# Changing a minibinder against cytidine deaminase, mutant by mutant

Target, cytidine deaminase: MLSDAERTQLLEAATLAAARAYVPYSHFRVGAAVLTEQGTVHAGCNVENASYGLTICAERNALFQMVATAPRPIAVRAILIYTPSPAPTAPCGACRQVLHEFGPRCAVLCVCDGPDQIATTLDQLLPAAFGPRSLD

Starting minibinder, 84 residues: SREARRRALYSKYRSKEKFAEPFALITSFLNRIALDNLFNESGEKTLERLLEIIKEQLSPEEFEEFMEEFEEFMEEFEEIMADQ

The predicted pose of the binder on its target:
């Protein structure tokens, strides 16, 4: 479970990342921050493309930054995701799958503009049968 | 309620023709800080960093104008947070 200090650190990093989002089409700025088991923090924002299939979500952007910079071994302890919505939004299936690669039981915190939040773990969001069976 | 007053204030500044996106960033952060009761030195430093990012996205003239509106916003916000 994340401490209040760790949660605040992730919230601040995700907020700063969201401020830099490239969102000329939706204007929907999302930020994400990952905390590694080694204690490093890596943040990312969504990067839109005119071809929507090329859009990179904030969660994946943060994970890519982590892989590029973090010391090995890489393991994600927690991710915080900020969306500018009245209710919190869980990461999409693709983002859950990419996150699973690095932290299958990591803490997942989803915060928003409203008072509610999601506080769970990835394995509770991505059941064992999710991947191939979900696509079938 | 204080939460309702904060939401009304945020909506006022988020709906402005000018600076809607900068105010969306600011109000989202301050709203989370207020909801989590985390208004502290770290949060103040993050707000300063947000203002620097906004400055990069505006011309100097636009940023000066934005800062005047931001100061008005902060006065209203602080009145709401103090009025319990």
């Amino acid at each position: 479970m994340l401490s209040d200090a760790e949660r605040t650190q992730l919230l601040e990093a995700a907020t700063l990342a969201a401020a830099r989002a490239y969102v000329p089409y939706s204007h929907f700025r999302v930020g994400a921050a990952v905390l590694t088991e080694q204690g490093t923090v890596h943040a990312g924002c969504n990067v839109e493309n005119a071809s929507y299939g090329l859009t990179i979500c904030a969660e994946r952007n943060a994970l890519f930054q982590m892989v590029a910079t973090a010391p090995r071994p890489i393991a994600v302890r927690a991710i915080l995701i900020y969306t500018p919505s009245p209710a919190p939004t869980a990461p999409c299936g693709a983002c859950r799958q990419v996150l699973h690669e690095f932290g299958p039981r990591c803490a997942v915190l989803c915060v928003c503009d409203g008072p509610d939040q999601i506080a769970t773990t990835l394995d509770q969001l991505l059941p064992a049968a999710f991947g191939p069976r979900s696509l079938d | 309620s204080r939460e309702a007053r904060r939401r009304a204030l945020y909506s006022k500044y988020r709906s402005k023709e000018k600076f809607a996106e900068p105010f969306a960033l600011i109000t989202s952060f301050l709203n989370r800080i207020a909801l989590d009761n985390l208004f502290n030195e770290s949060g103040e430093k993050t707000l300063e960093r947000l203002l620097e990012i906004i400055k990069e996205q505006l011309s100097p003239e636009e940023f000066e104008e934005f800062m005047e509106e931001f100061e008005e916003f902060m006065e209203e916000f602080e009145e709401i947070m103090a009025d319990q």

The site combined a target helix, carrying Leu11, Thr15, Leu16 and Ala19, with neighboring strands and loops bearing Arg29, Tyr82 and Asp113. The binder's second and third helices lay against this surface. Binder Arg14, Glu21 and Glu56 formed salt bridges with target Asp113, Arg29 and Arg20, respectively.

All structures and binding effects described here were computed, not measured. Each mutant was made from, and compared with, the best design so far, called the working design.

## Leu25Val + Leu35Arg

This pair was predicted to be very helpful and became the working design. On the binder's second helix, Leu35 had rested against target Pro115. Arginine kept that contact and added hydrogen bonds to the backbone of target Asp113 and Gly114, which a leucine side chain cannot make. The smaller Val25 only grazed target Ala19 and Arg29. The new bonds may explain the gain, although neither change was tested alone.

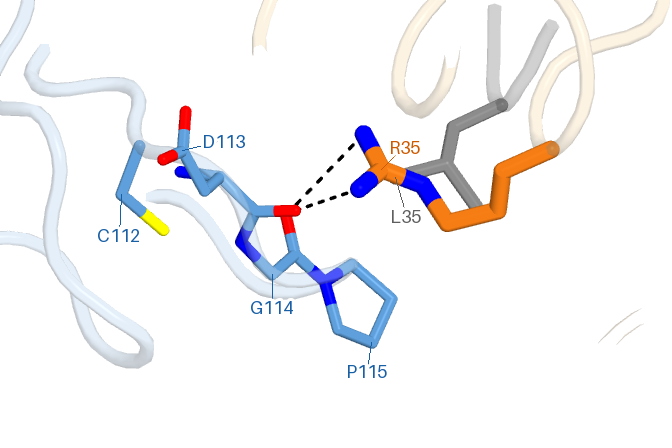
Leu35Arg beside target Cys112 to Pro115, with the old side chain gray, the new one orange and target residues blue. These views use one predicted model apiece and draw its polar contacts as dashes; the text counts only contacts that most of the models share.

## Lys12Arg + Arg32Asn

The predicted effect was negative, and the mutant was dropped. Binder position 12 made no lasting target contact with either residue. At position 32, asparagine traded arginine's hydrogen bond to target Thr15 for one to the backbone of target Cys112. Binder Glu21 and Arg35 also lost hydrogen bonds, which may have outweighed gains elsewhere.

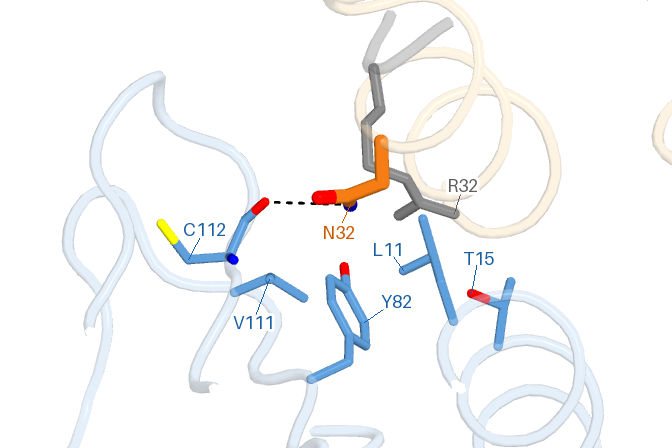
Arg32Asn near target Leu11, Thr15, Val111 and Cys112.

## Ser11Ala + Ser28Thr + Arg32Asn + Phe39Tyr

These changes were predicted to be very harmful and were not kept. Binder Thr28 hydrogen-bonded to target Tyr82, whereas serine had bonded to Asp113, and Asn32 retained only the contact with target Leu11. Binder positions 11 and 39 stayed off the interface. The binder shifted, and its Arg35 lost contacts along target Asp113 to Pro115, a possible source of the damage.

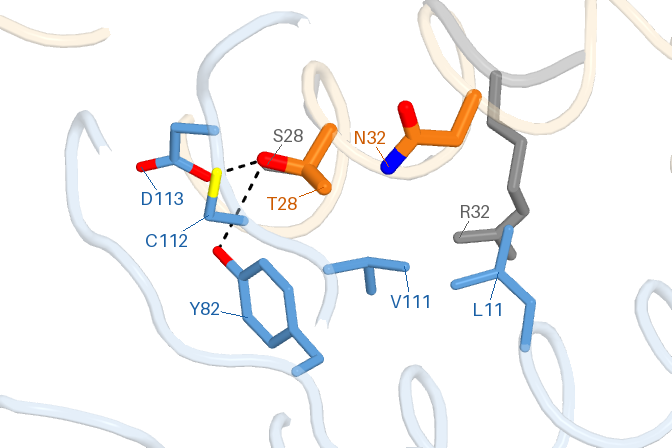
Arg32Asn and Ser28Thr near target Leu11, Tyr82 and Asp113, with the old binder laid onto the new pose.

## Pro22Phe + Ser28Thr

This pair was predicted to be harmful, so the working design stood. Binder Phe22 reached target Arg29, which proline had not, and Thr28 added target Tyr82 to the Asp113 partner it inherited. However, the binder moved, and its Arg32 and Arg35 lost hydrogen bonds. The local gains apparently did not pay for the rearrangement.

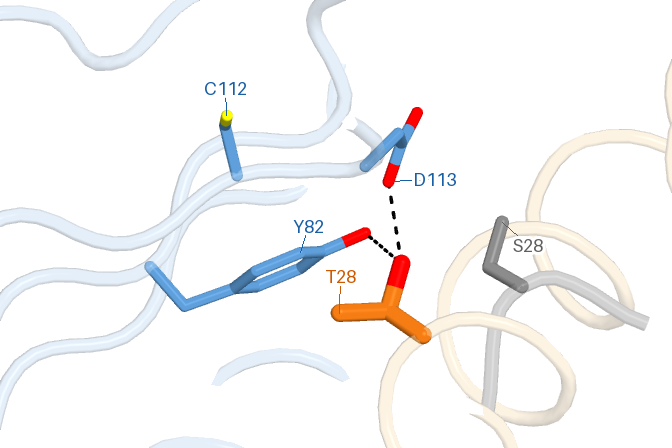
Ser28Thr beside target Tyr82, Cys112 and Asp113.

## Tyr10Phe + Ser28Thr + Arg32Asn

The predicted effect was positive, and all three changes were carried forward. Binder Thr28, a methyl group larger than serine, exchanged a hydrogen bond for packing among target Tyr82, Pro84, Cys112 and Asp113. Asn32 lay against target Leu11 and Val111 and bonded to the Cys112 backbone, while binder Arg14 regained its salt bridge.

Both Thr28 and Asn32 had appeared in losing mutants, so their value seemed to depend on the accompanying changes. Binder position 10 had no stable target contact before or after, leaving its role unexplained.

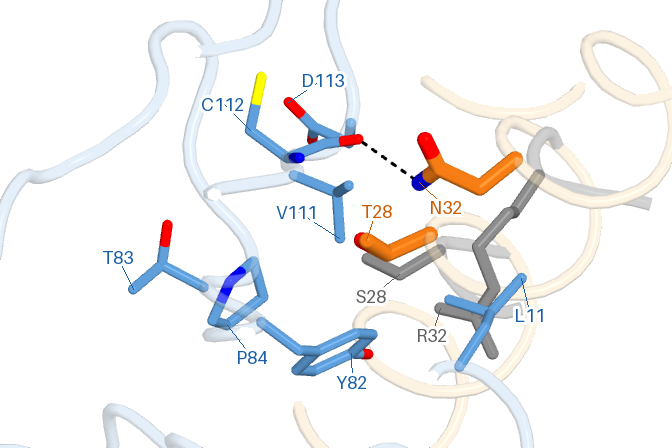
Arg32Asn and Ser28Thr among target Leu11, Tyr82, Pro84 and Val111 to Asp113, with the old binder laid onto the new pose.

## Glu21Phe + Arg35His + Asp36Gly + Gln57Asn

A strongly negative predicted effect ruled this mutant out. It could not be placed reliably on the target, so only the old contacts offered clues. Binder Glu21 had engaged target His27 and Arg29 through a carboxylate that phenylalanine lacks. Gln57 had bonded to target Ala19 and Arg29, perhaps beyond asparagine's reach. Binder positions 35 and 36 had no steady partners in the working design.

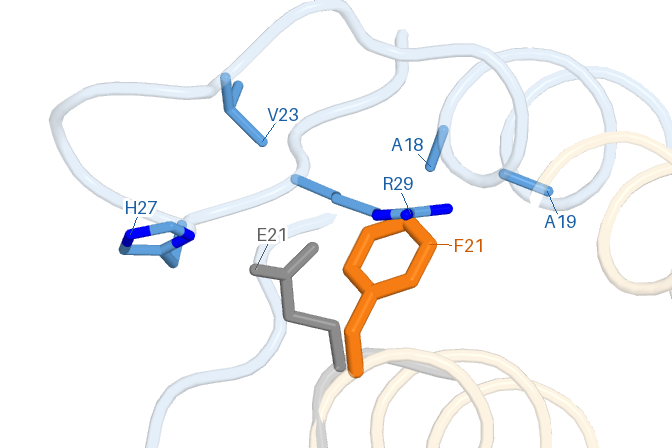
Glu21Phe near target His27 and Arg29, with the mutant laid onto the earlier pose.

## Asn31Phe + Asp36Tyr

The two aromatic replacements were predicted to be very harmful and were discarded. Binder Asn31 had hydrogen-bonded to the backbone of target Cys112 and Gly114; phenylalanine merely leaned on Gly114 and Pro115. Tyr36 found new bonds to target Arg7 and Gln117, but binder Val25 and Thr28 lost contacts. The bulky rings may have disturbed the seating of the second helix.

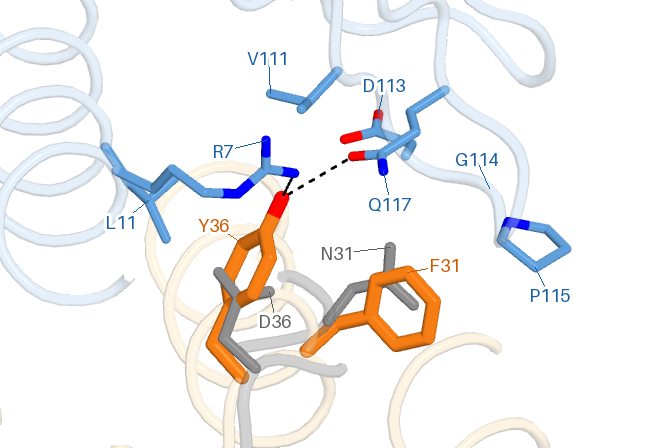
Asn31Phe and Asp36Tyr near target Arg7, Leu11, Gly114, Pro115 and Gln117.

## Arg14Ile + Arg35Asp + Asp36Glu + Glu56Lys

The predicted effect was strongly negative, and the working design was retained. No dependable binding arrangement emerged. Ile14 removed the charge that had paired with target Asp113, and Lys56 put a positive charge where glutamate had paired with target Arg20. Losing those salt bridges was a plausible cause, though the other changes could have contributed.

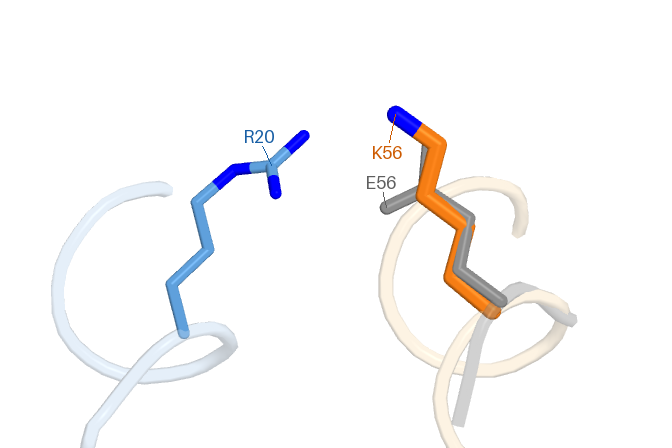
Glu56Lys beside target Arg20, with the mutant laid onto the earlier pose.

## Pro22Phe + Asp36Met + Leu50Val + Met81Ile

This mutant was predicted to be helpful and became the working design. Binder Phe22 again lay against target Arg29, whose flat charged group suits an aromatic neighbor, this time without a shift in pose. Met36 brushed target Leu11, Val50 touched the target helix more lightly than leucine had, and binder position 81 remained off the interface.

Binder Arg14 and Ala24 gained contacts with target Pro84, while binder Asn31 lost its earlier backbone bonds. No single change could be credited.

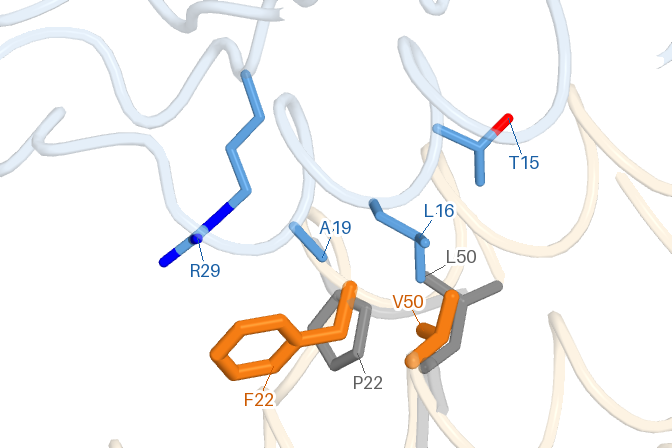
Leu50Val and Pro22Phe with target Thr15, Leu16, Ala19 and Arg29.

## Ile33Met + Asn37Gly + Leu38Gln

These changes were predicted to be harmless but offered no gain and were not adopted. Binder Met33 covered target Leu11 as isoleucine had. In the binder's following loop, Gln38 replaced packing against target Thr8 with a hydrogen bond, and position 37 remained without a partner. The exchange seemed roughly even.

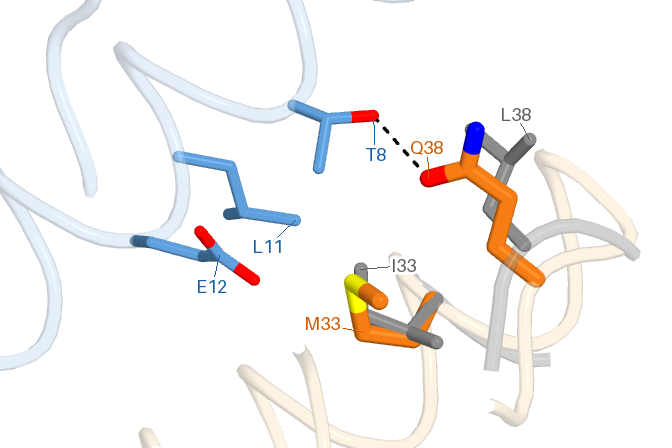
Ile33Met and Leu38Gln near target Thr8, Leu11 and Glu12.

## Ser11Ala + Leu38Gln + Lys55Arg

This combination was predicted to be very harmful and was set aside. Binder Gln38 only skimmed target Thr8, and positions 11 and 55 had no persistent target contacts in either form. The contacts did not explain so large a loss.

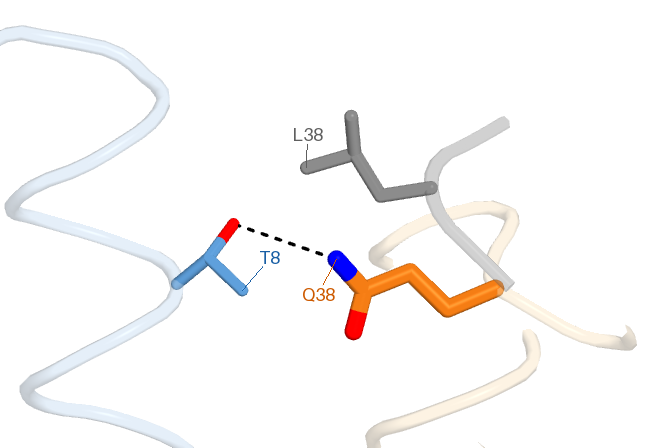
Leu38Gln beside target Thr8.

## Arg7His + Arg14Ala + Glu21Arg

The mutant was rejected for a strongly negative predicted effect. Binder Ala14 lost arginine's salt bridge to target Asp113 and its bond to the Pro84 backbone. Arg21 placed a positive charge beside target Arg29, probably turning attraction into repulsion. Binder His7 gave up only a faint contact with target Pro115.

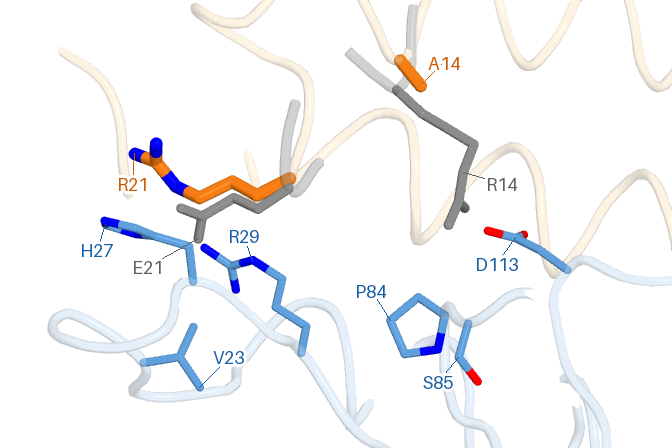
Glu21Arg and Arg14Ala with target His27, Arg29, Pro84 and Asp113.

## Asn37Gly + Phe39Tyr

These loop changes were predicted to be very harmful and were not kept. Neither position held a target contact, yet the binder shifted and its Arg14 lost target Pro84 and Asp113. Gly37 had been tolerated earlier, while both mutants containing Tyr39 fared badly. That suggested, without proving, an indirect effect of the tyrosine.

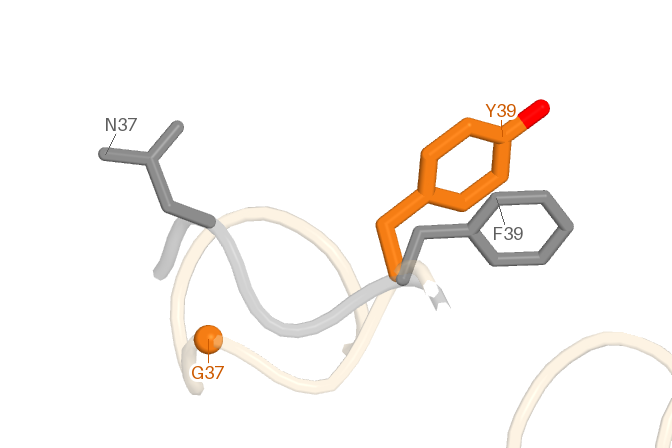
Asn37Gly and Phe39Tyr, with the old binder laid onto the new pose and no target residue near enough to draw.

## Ile33Met + Lys55Arg

The predicted effect was strongly negative, leaving the working design in place. Binder Met33 scarcely reached target Leu11, the pose moved, and binder Arg14 and Glu21 lost hydrogen bonds. Met33 had been tolerated before, whereas Arg55 had now accompanied two large losses, although it had no steady target contact to explain them.

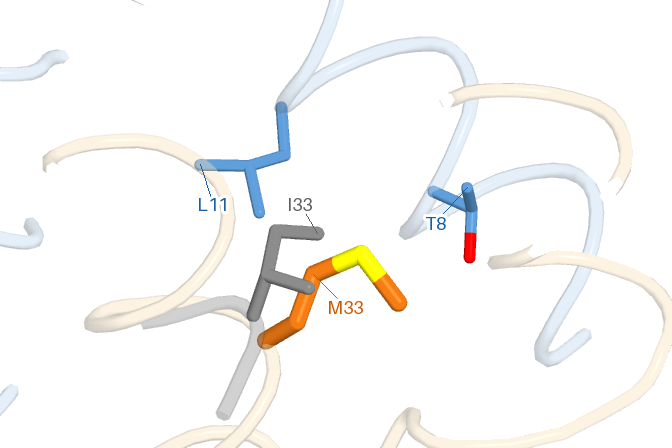
Ile33Met near target Thr8 and Leu11.

## Arg7Ile + Phe29Leu + Gly43His

This trio was predicted to be very harmful and was discarded. Its position on the target was too uncertain to interpret. Binder Phe29 had covered target Leu11, Glu12 and Thr15, while binder Gly43 and Arg7 had made only glancing contacts. Leucine may have underfilled the ring's space, and histidine may have crowded target Glu12.

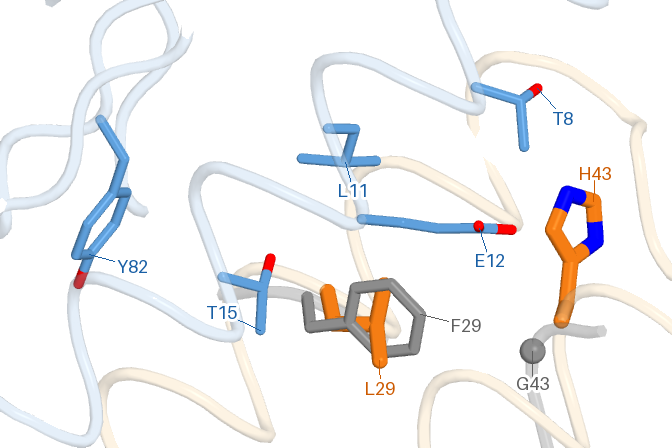
Phe29Leu and Gly43His near target Leu11, Glu12, Thr15 and Tyr82.

## Leu38Gln + Ser59Thr + Asp83Ala

The predicted effect was about neutral, and the working design stayed. Binder Gln38 touched target Thr8 only lightly, and loop positions 59 and 83 remained uninvolved. Leucine's packing at position 38 therefore appeared dispensable.

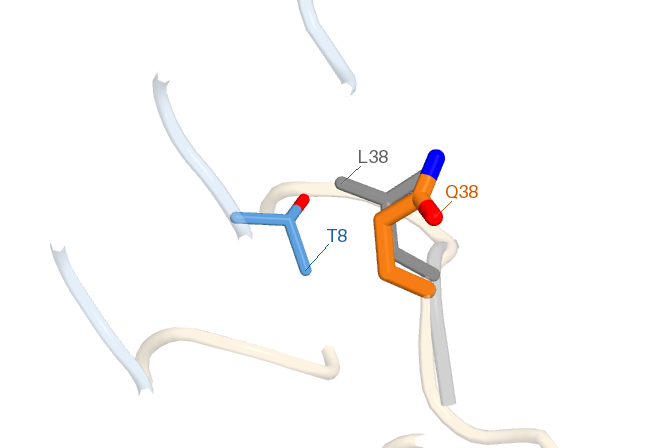
Leu38Gln next to target Thr8.

## The final design and what the target favors

The best design carried Tyr10Phe + Pro22Phe + Leu25Val + Ser28Thr + Arg32Asn + Leu35Arg + Asp36Met + Leu50Val + Met81Ile. Relative to the start, the predicted effect was strongly positive, and the interface was modelled with confidence.

Final sequence: SREARRRALFSKYRSKEKFAEFFAVITTFLNNIARMNLFNESGEKTLERVLEIIKEQLSPEEFEEFMEEFEEFMEEFEEIIADQ

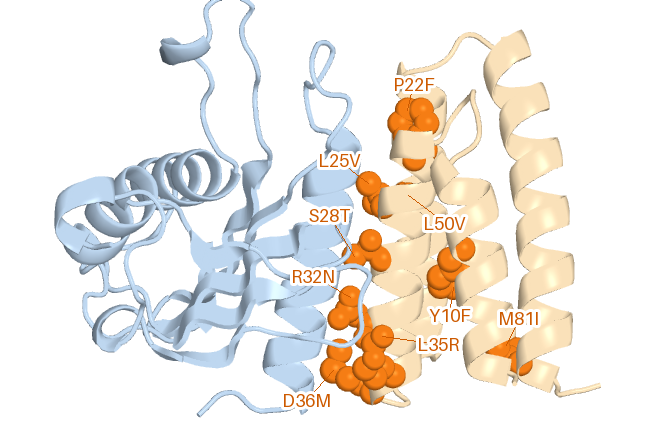
The final complex, with the target pale blue, the binder pale orange and side chains differing from the start as orange spheres.

The predictions favored complementary charges: binder Arg14 against target Asp113, Glu21 against target Arg29, and Glu56 against target Arg20. Along the target helix, they favored hydrophobic cover from binder Phe29, Ile33 and Ile53. Near target Tyr82 and the Cys112 to Pro115 loop, the preferred combination was a compact binder Thr28 with Asn31, Asn32 and Arg35, whose side chains can donate hydrogen bonds to backbone. Binder Phe22 and Val25 added packing around target Arg29.

The predictions disfavored mutants that removed or reversed the paired charges, put aromatic rings at binder positions 31 and 36, or shrank Phe29. Binder Ala11, Tyr39 and Arg55 also warranted caution despite lacking steady target contacts. Because every mutant combined changes, these preferences applied most securely to the combinations tested.